Designing a nanobody against a Flavobacterium IS6 family transposase

The starting design is a 117-residue nanobody that sits against helices and an intervening loop of an IS6 family transposase from Flavobacterium, whose sequence here may represent a single domain. Every structure and binding outcome described is a prediction, with no experimental measurement behind it.

Target: MNAKGHCYPKVIILQAVYFKLRFKSRFKLSCRDVEEIMKMRGIQVDHATIQRWVFKFAPIMEFQMKKREIRAGMS

Starting binder: QLQLVESGGGLVQAGGSMRLSCAASGFTLRYFNGWHRQAPGKQRELVAKIIAGKPTYDDSVKGRFTISRDNTKNTVYLQMNSLKVEDTAVYYCAALELEYDPMELYWGQGTQVTVSS

Co-folded model of the target and the binder:
């Protein structure tokens, strides 16, 4: 059962989204894989919730990740 | 100092077997462990991963390769059976570290596997 009304710290949400986005293609990391990683860290969140987080936060995170790449490349 | 060291590579005849080891020092192998390989002129590709004791394999090695972890030795293994010339590559282990900030993916230096016909 999803933990309705459960508050997750922002850092946890962003960590889960980051894992999915960063390792999706190179390690074929699924939302179910991210669920297992979070479970091993003691955090109960199902893959459907993680999938919703990815949908919501992926655009802004991908923009910020590209912005950091451009800034690092200028040095 | 956090380190992954691969060993066990070498020359083997097609159809043979080989076991690679990846020992971690400075941190505990726990969350994500994987093996990649890179043939000359090719991109590094995922071969196998293990999360929470659940292995996943690339289709090209499924049924021939087995990933495992020995927590008492802080080591992840890749058992390679029925080796083919196309398996020739440098094999790298990877581990996700979440206990230090920032979180990082660590790579070993690689071990050469050469399969002769």
């Amino acid at each position: 059962m999803n933990a309705k009304g459960h508050c997750y710290p922002k850092v946890i949400i962003l960590q889960a989204v980051y894992f999915k986005l960063r390792f999706k293609s190179r390690f074929k990391l699924s939302c179910r894989d991210v669920e297992e990683i979070m479970k091993m860290r003691g955090i109960q969140v199902d893959h459907a919730t993680i999938q919703r987080w990815v949908f919501k936060f992926a655009p802004i995170m991908e923009f910020q990740m590209k912005k950091r790449e451009i800034r690092a490349g200028m040095s | 100092q956090l380190q992954l060291v691969e060993s066990g590579g070498g020359l083997v005849q097609a159809g043979g077997s080989m076991r690679l080891s990846c020992a971690a020092s400075g941190f505990t192998l726990r969350y994500f462990n994987g093996w990649h390989r890179q043939a000359p002129g090719k991109q590094r590709e995922l071969v196998a991963k293990i999360i929470a004791g659940k292995p996943t394999y690339d289709d090209s090695v499924k049924g021939r390769f087995t990933i495992s972890r020995d927590n008492t030795k802080n080591t992840v293994y890749l058992q390679m059976n029925s080796l083919k010339v196309e398996d020739t590559a440098v094999y790298y282990c990877a581990a996700l570290e979440l206990e230090y900030d920032p979180m990082e993916l660590y790579w070993g230096q690689g071990t050469q596997v050469t399969v002769s016909s």

Residues are numbered sequentially along each chain, not by an antibody scheme. Binder F32, H36, L46, A94, L105 and W107 gather around F27 in the target's loop. On the helices, binder L96 meets target F19 and F23, binder L98 meets target F19 and R41, and binder Y31 lies against target M40 and R41. Salt bridges join binder K49 and D58 to target D33 and K28, respectively. Each round modifies the template, meaning the best design so far.

In round 1, with L98F/L105Q, the predicted affinity of the binder for the target rises sharply. Both changes lie in CDR3. F98 keeps the leucine's partners, target F19 and R41, and its ring may suit their aromatic and cationic side chains better. Q105 retains target F27 but gives up F23, which binder M103 now reaches. The gain comes despite loss of the salt bridge to target K28 and cannot be assigned to either change alone. This variant becomes the template.

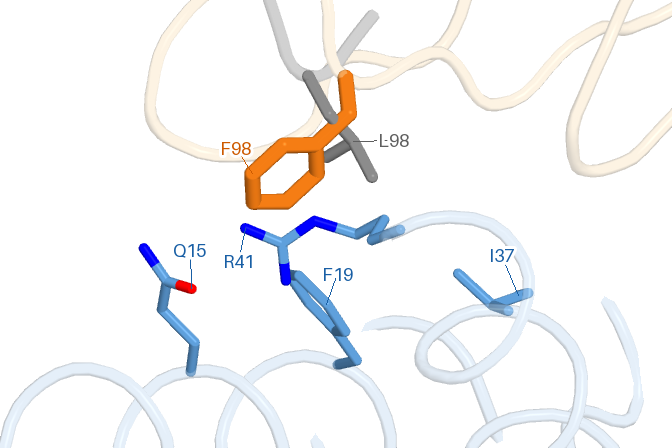
L98F beside target Q15, F19, I37 and R41, with the old side chain gray, the new one orange and target residues blue. Each close-up shows one of several predicted models, with close polar atoms joined by dashes; some don't hold up in repeat predictions, and the text doesn't count them.

What F32K/F98Q does in round 2 is greatly reduce predicted binding. In the template, F32 in CDR1 rests on target F27 and L29, and F98 on target F19 and R41. The variant cannot be placed reliably, plausibly because polar side chains replace rings that covered a largely nonpolar surface.

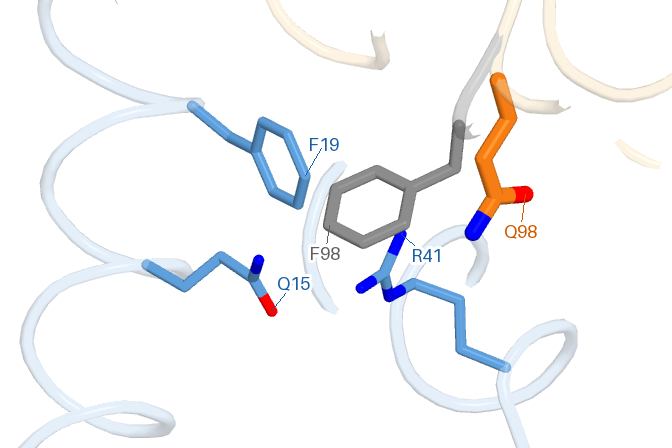
F98Q with target Q15, F19 and R41.

The binder carrying L96S/F98G, in round 3, is predicted to fall far short of the template. Serine offers little of the hydrocarbon that L96 sets against target F23 and F27, and glycine leaves no side chain for target F19 and R41. No dependable pose emerges, suggesting that this stretch of CDR3 needs hydrophobic bulk.

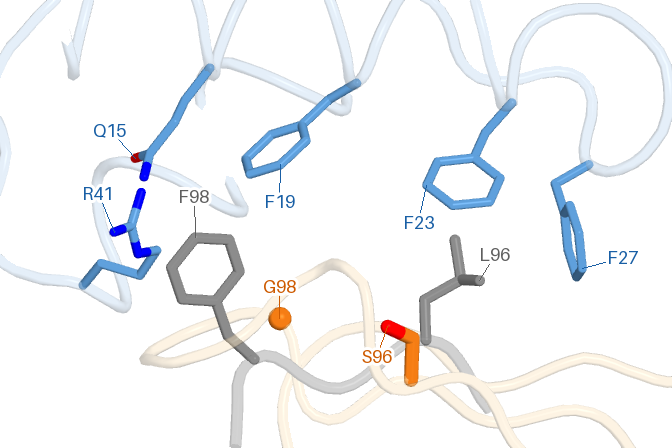
L96S/F98G laid onto the template's pose, with target Q15, F19, F23, F27 and R41.

With R30Q/Y31W in round 4, computed affinity falls steeply. In CDR1, Q30 only grazes target M40, as the arginine did, and W31 keeps the tyrosine's contacts with target M40 and R41. Binder F98 shifts from target R41 to F23, while binder K54 gains a salt bridge to target E36. These mixed differences do not explain so large a loss.

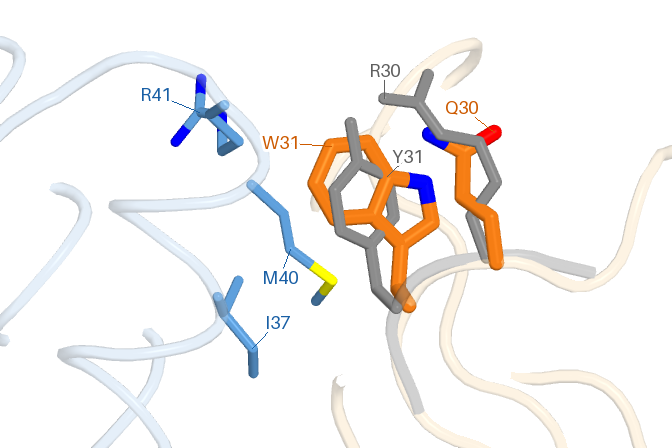
R30Q/Y31W with target I37, M40 and R41.

In round 5, the effect of A52I/D101Q is to weaken modelled binding substantially. I52 in CDR2 presses on target E36 and M40, which the alanine only brushed, and CDR3 residue 101 trades a marginal contact with target Q15 for one with R41. Binder Y31 loses its packing against target R41. Added bulk or the lost negative charge could be responsible.

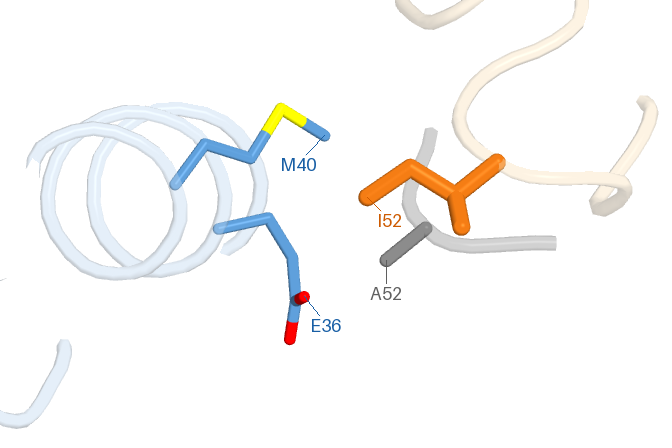
A52I with target E36 and M40.

Round 6 gives a binder carrying Y31W/L96I, which roughly matches the template in predicted binding. W31 adds target I37 to M40 and R41, and I96 keeps target F23 and F27. Binder F98 gains target F23 and exchanges its packing on target R41 for a backbone hydrogen bond. Tryptophan's tolerance here casts suspicion on R30Q in round 4, although neither round isolates it. The template is unchanged.

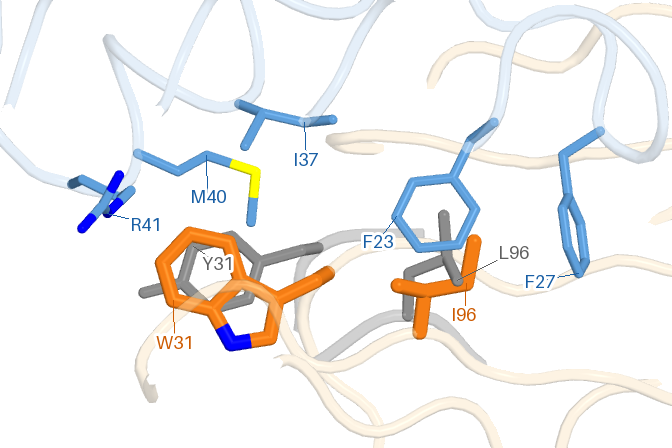
Y31W/L96I with target F23, F27, I37, M40 and R41.

With F32P/F98I in round 7, expected affinity drops a long way. P32 keeps target F27 but touches I37 instead of L29, while I98 retains target F19 and R41 and adds a backbone hydrogen bond to the latter. The binder's framework residues H36 and W107 both lose target F27, so the pocket around that ring may have loosened.

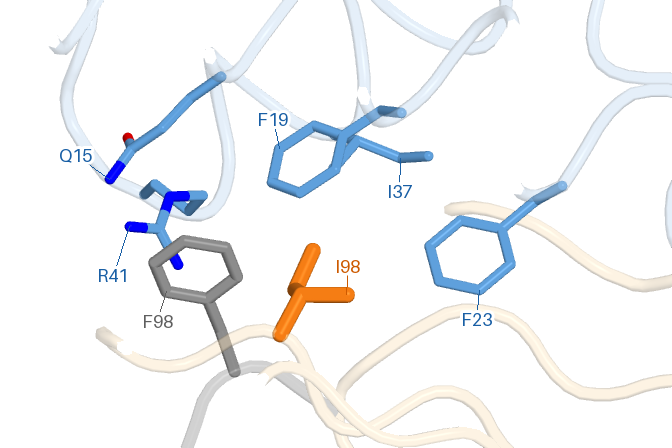
F98I with target Q15, F19, F23, I37 and R41.

What P102S/M103L does in round 8 is boost predicted binding. In CDR3, S102 abandons the proline's contact with target Y18, while L103 keeps the methionine's partners, target F19 and F23, and adds a backbone hydrogen bond to target R22. Binder Y100 and D101 gain backbone hydrogen bonds to target R41 and Q15, respectively, and binder E104 forms a salt bridge with target R22. Together the changes may let the loop settle closer to these polar groups. Both join L98F/L105Q in the new template.

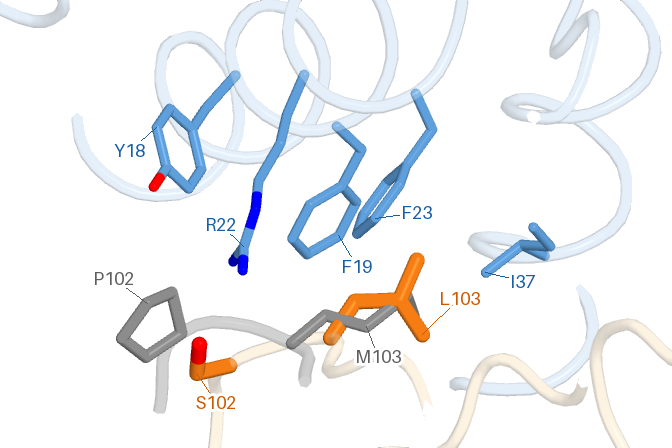
P102S/M103L with target Y18, F19, R22, F23 and I37.

The round 9 binder, carrying F32A/I51L, underperforms the new template in modelled binding. L51 in CDR2 extends from target D33 to E36, I37 and M40. However, A32 keeps only target F27, losing L29, and binder W107 parts from target R26 and F27. Broader contact on the helix apparently fails to offset these losses on the loop.

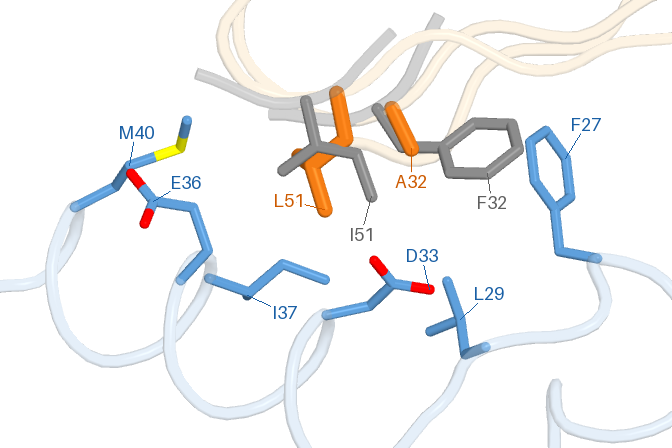
F32A/I51L with target F27, L29, D33, E36, I37 and M40.

With R30I/L96K in round 10, predicted affinity falls sharply. In the current template, R30 hydrogen-bonds to the backbone of target M40, which an isoleucine side chain cannot do. Lysine brings a charge to where L96 lies against target F23 and F27. Either could be costly, but the variant's pose is too uncertain to tell.

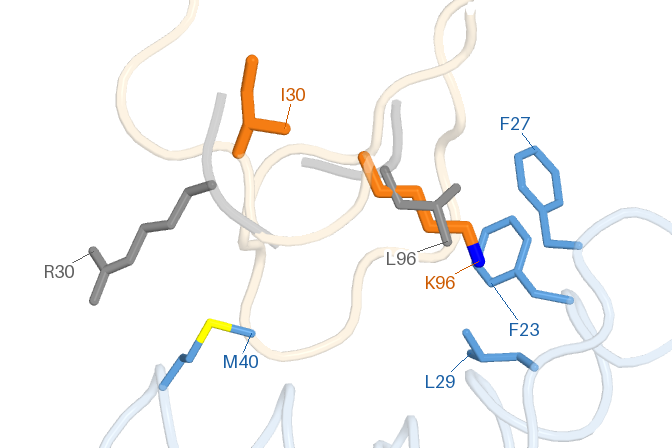
R30I/L96K laid onto the template's pose, with target F23, F27, L29 and M40.

In round 11, L96S/F98D acts to reduce computed binding severely. The template's L96 and F98 together cover target F19, F23, F27, I37 and R41, and without them no convincing arrangement is found. Aspartate could in principle pair with target R41, but it seems a poor substitute for a ring amid so many nonpolar neighbors.

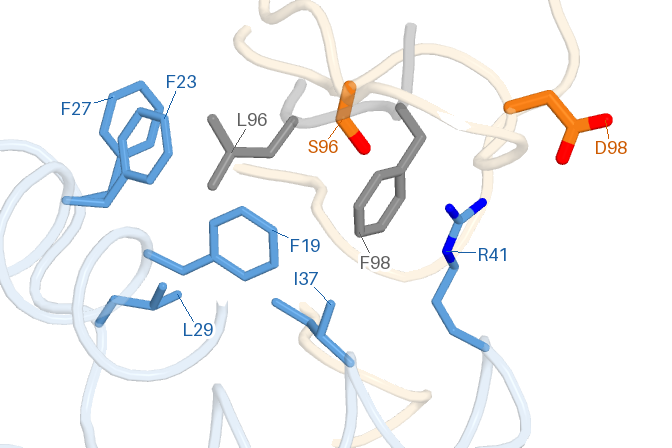
L96S/F98D laid onto the template's pose, with target F19, F23, F27, L29, I37 and R41.

Round 12 yields a binder carrying Y100Q/Q105L, which is predicted to bind far more weakly than the template. Q100 loses the backbone hydrogen bond to target R41 and merely skims that residue. Restored L105 contacts target F27, whereas Q105 in this template also reaches F23. The salt bridge from binder E104 to target R22 disappears too, suggesting that the CDR3 arrangement of round 8 is partly undone.

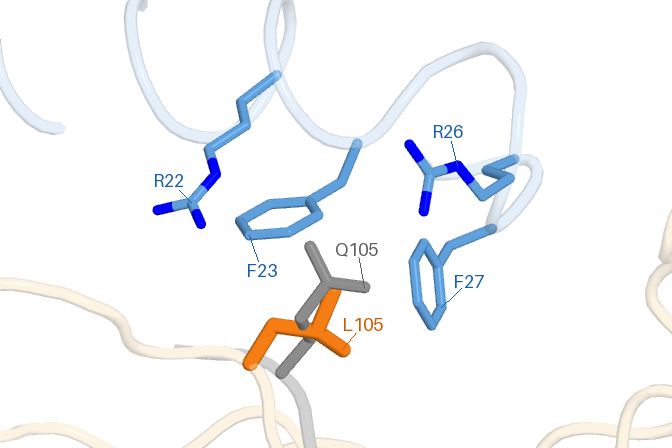
Q105L with target R22, F23, R26 and F27.

With L96E/Q105K in round 13, modelled affinity drops steeply. Both original side chains lie against target F23 and F27, and the variant has no trustworthy pose. The likely difficulty is that charged groups must shed water to sit against these rings.

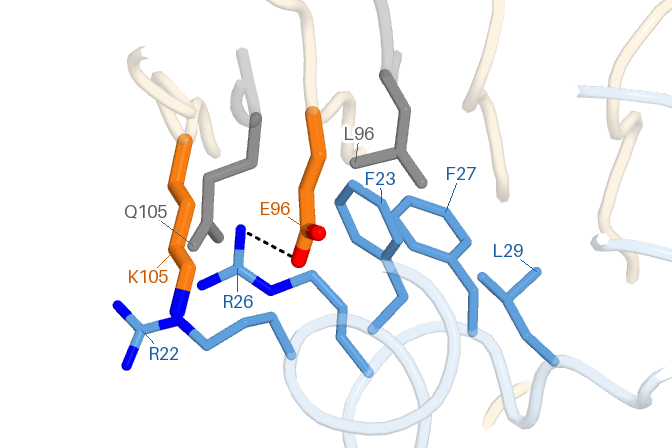
L96E/Q105K with target R22, F23, R26, F27 and L29.

What L96I/F98Y does in round 14 is lower predicted binding. I96 again preserves contact with target F23 and F27. Y98 keeps target F19 and R41 and hydrogen-bonds to the latter, but loses target I37, which F98 reaches in this template. Binder Y100 and E104 also lose their bonds to target R41 and R22, so accommodating the hydroxyl may disturb the rest of CDR3.

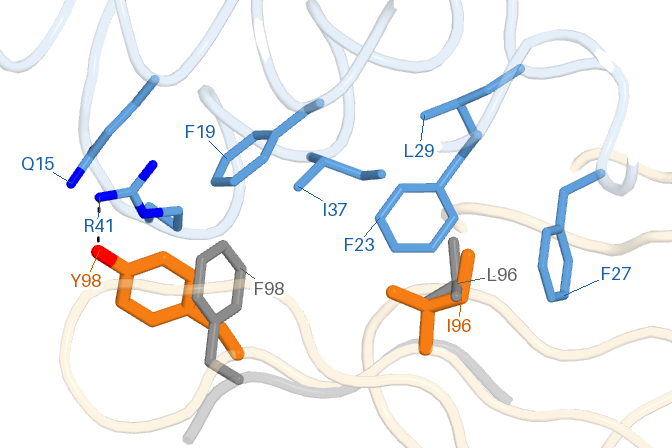
L96I/F98Y with target Q15, F19, F23, F27, L29, I37 and R41.

The binder carrying R30P/I51L, in round 15, trails the template in computed binding. L51 spreads beyond target D33 to E36 and M40, but P30 loses the arginine's hydrogen bond to the target M40 backbone, and binder Y31 leaves target R41. As in round 9, leucine's wider reach accompanies a net loss, here perhaps through a disturbed CDR1.

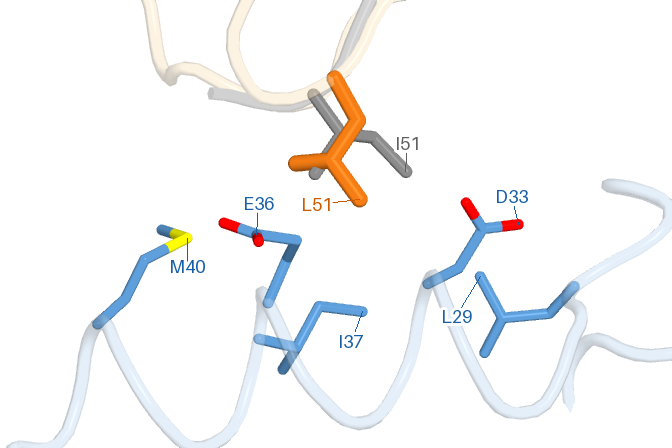
I51L with target L29, D33, E36, I37 and M40.

With F32P/E104T in round 16, expected affinity falls by a wide margin. P32 again swaps target L29 for I37 while keeping F27. T104 cannot maintain the salt bridge to target R22 and only brushes target F23. Binder Y100 and L103 lose their backbone hydrogen bonds to the target, so the damage probably involves both CDR1 and CDR3.

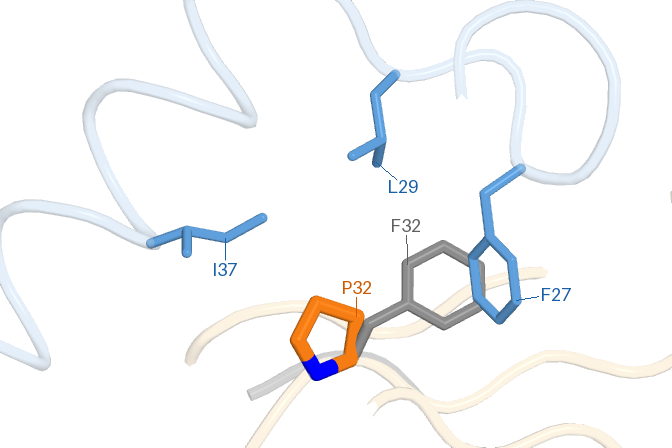
F32P with target F27, L29 and I37.

In round 17, the effect of K49H/Q105Y is a large reduction in predicted binding. K49 in CDR2 forms a salt bridge with target D33 and a hydrogen bond to the target K28 backbone. The shorter, mostly neutral histidine only hydrogen-bonds to D33. Y105 keeps target F23 and F27, which makes the missing lysine the more visible explanation, though tyrosine's bulk may contribute.

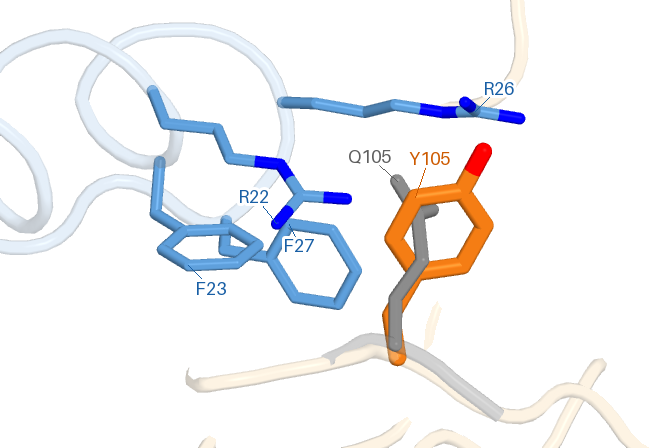
Q105Y with target R22, F23, R26 and F27.

Round 18 gives a binder carrying R30M/I51D, which falls far below the template in modelled binding and cannot be positioned with confidence. Methionine cannot reproduce the arginine's hydrogen bond to the target M40 backbone. Aspartate puts a negative charge where I51 rests on target D33, probably causing repulsion.

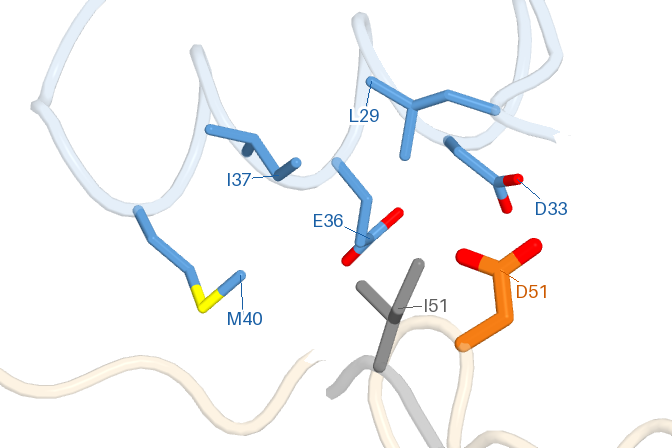
I51D laid onto the template's pose, with target L29, D33, E36, I37 and M40.

The best design overall is that of round 8, carrying L98F/P102S/M103L/L105Q. It is predicted to bind far better than the starting design, and its interface is modelled with moderate confidence.

Final binder: QLQLVESGGGLVQAGGSMRLSCAASGFTLRYFNGWHRQAPGKQRELVAKIIAGKPTYDDSVKGRFTISRDNTKNTVYLQMNSLKVEDTAVYYCAALEFEYDSLEQYWGQGTQVTVSS

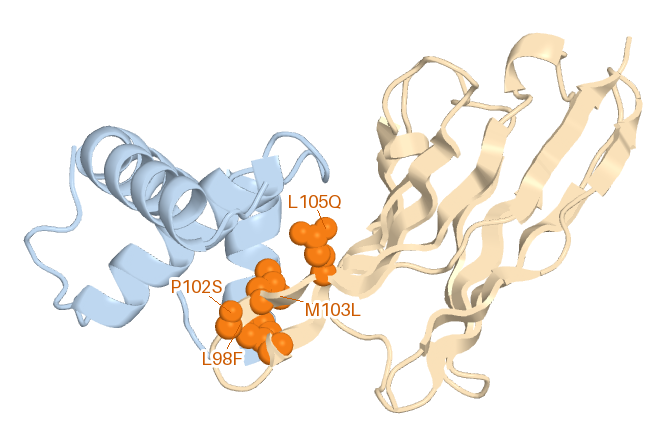
The whole final complex, with the target pale blue, the binder pale orange and side chains that differ from the start as orange spheres.

Because the changes come in pairs, preferences at single positions remain inferences. The predictions favor a hydrophobic center on the binder: phenylalanine at 32 against target F27 and L29, leucine or perhaps isoleucine at 96 against target F23 and F27, phenylalanine at 98 against target F19, I37 and R41, and leucine at 103 against target F19 and F23. Binder H36, Q105 and W107 complete the enclosure of target F27, and an aromatic residue at binder 31 covers target M40 and R41.

Around that center, the predictions favor matched polar partners: binder K49 with target D33, binder E104 with target R22, and binder R30 with the target M40 backbone. They also favor a CDR3, here containing S102 and L103, that makes backbone hydrogen bonds to target Q15, R22 and R41. They argue against small, polar or charged residues at binder 32, 96 and 98, proline at 30 or 32, and an acid at 51. Extra contacts in one place are no assurance of better predicted binding when established ones are lost elsewhere.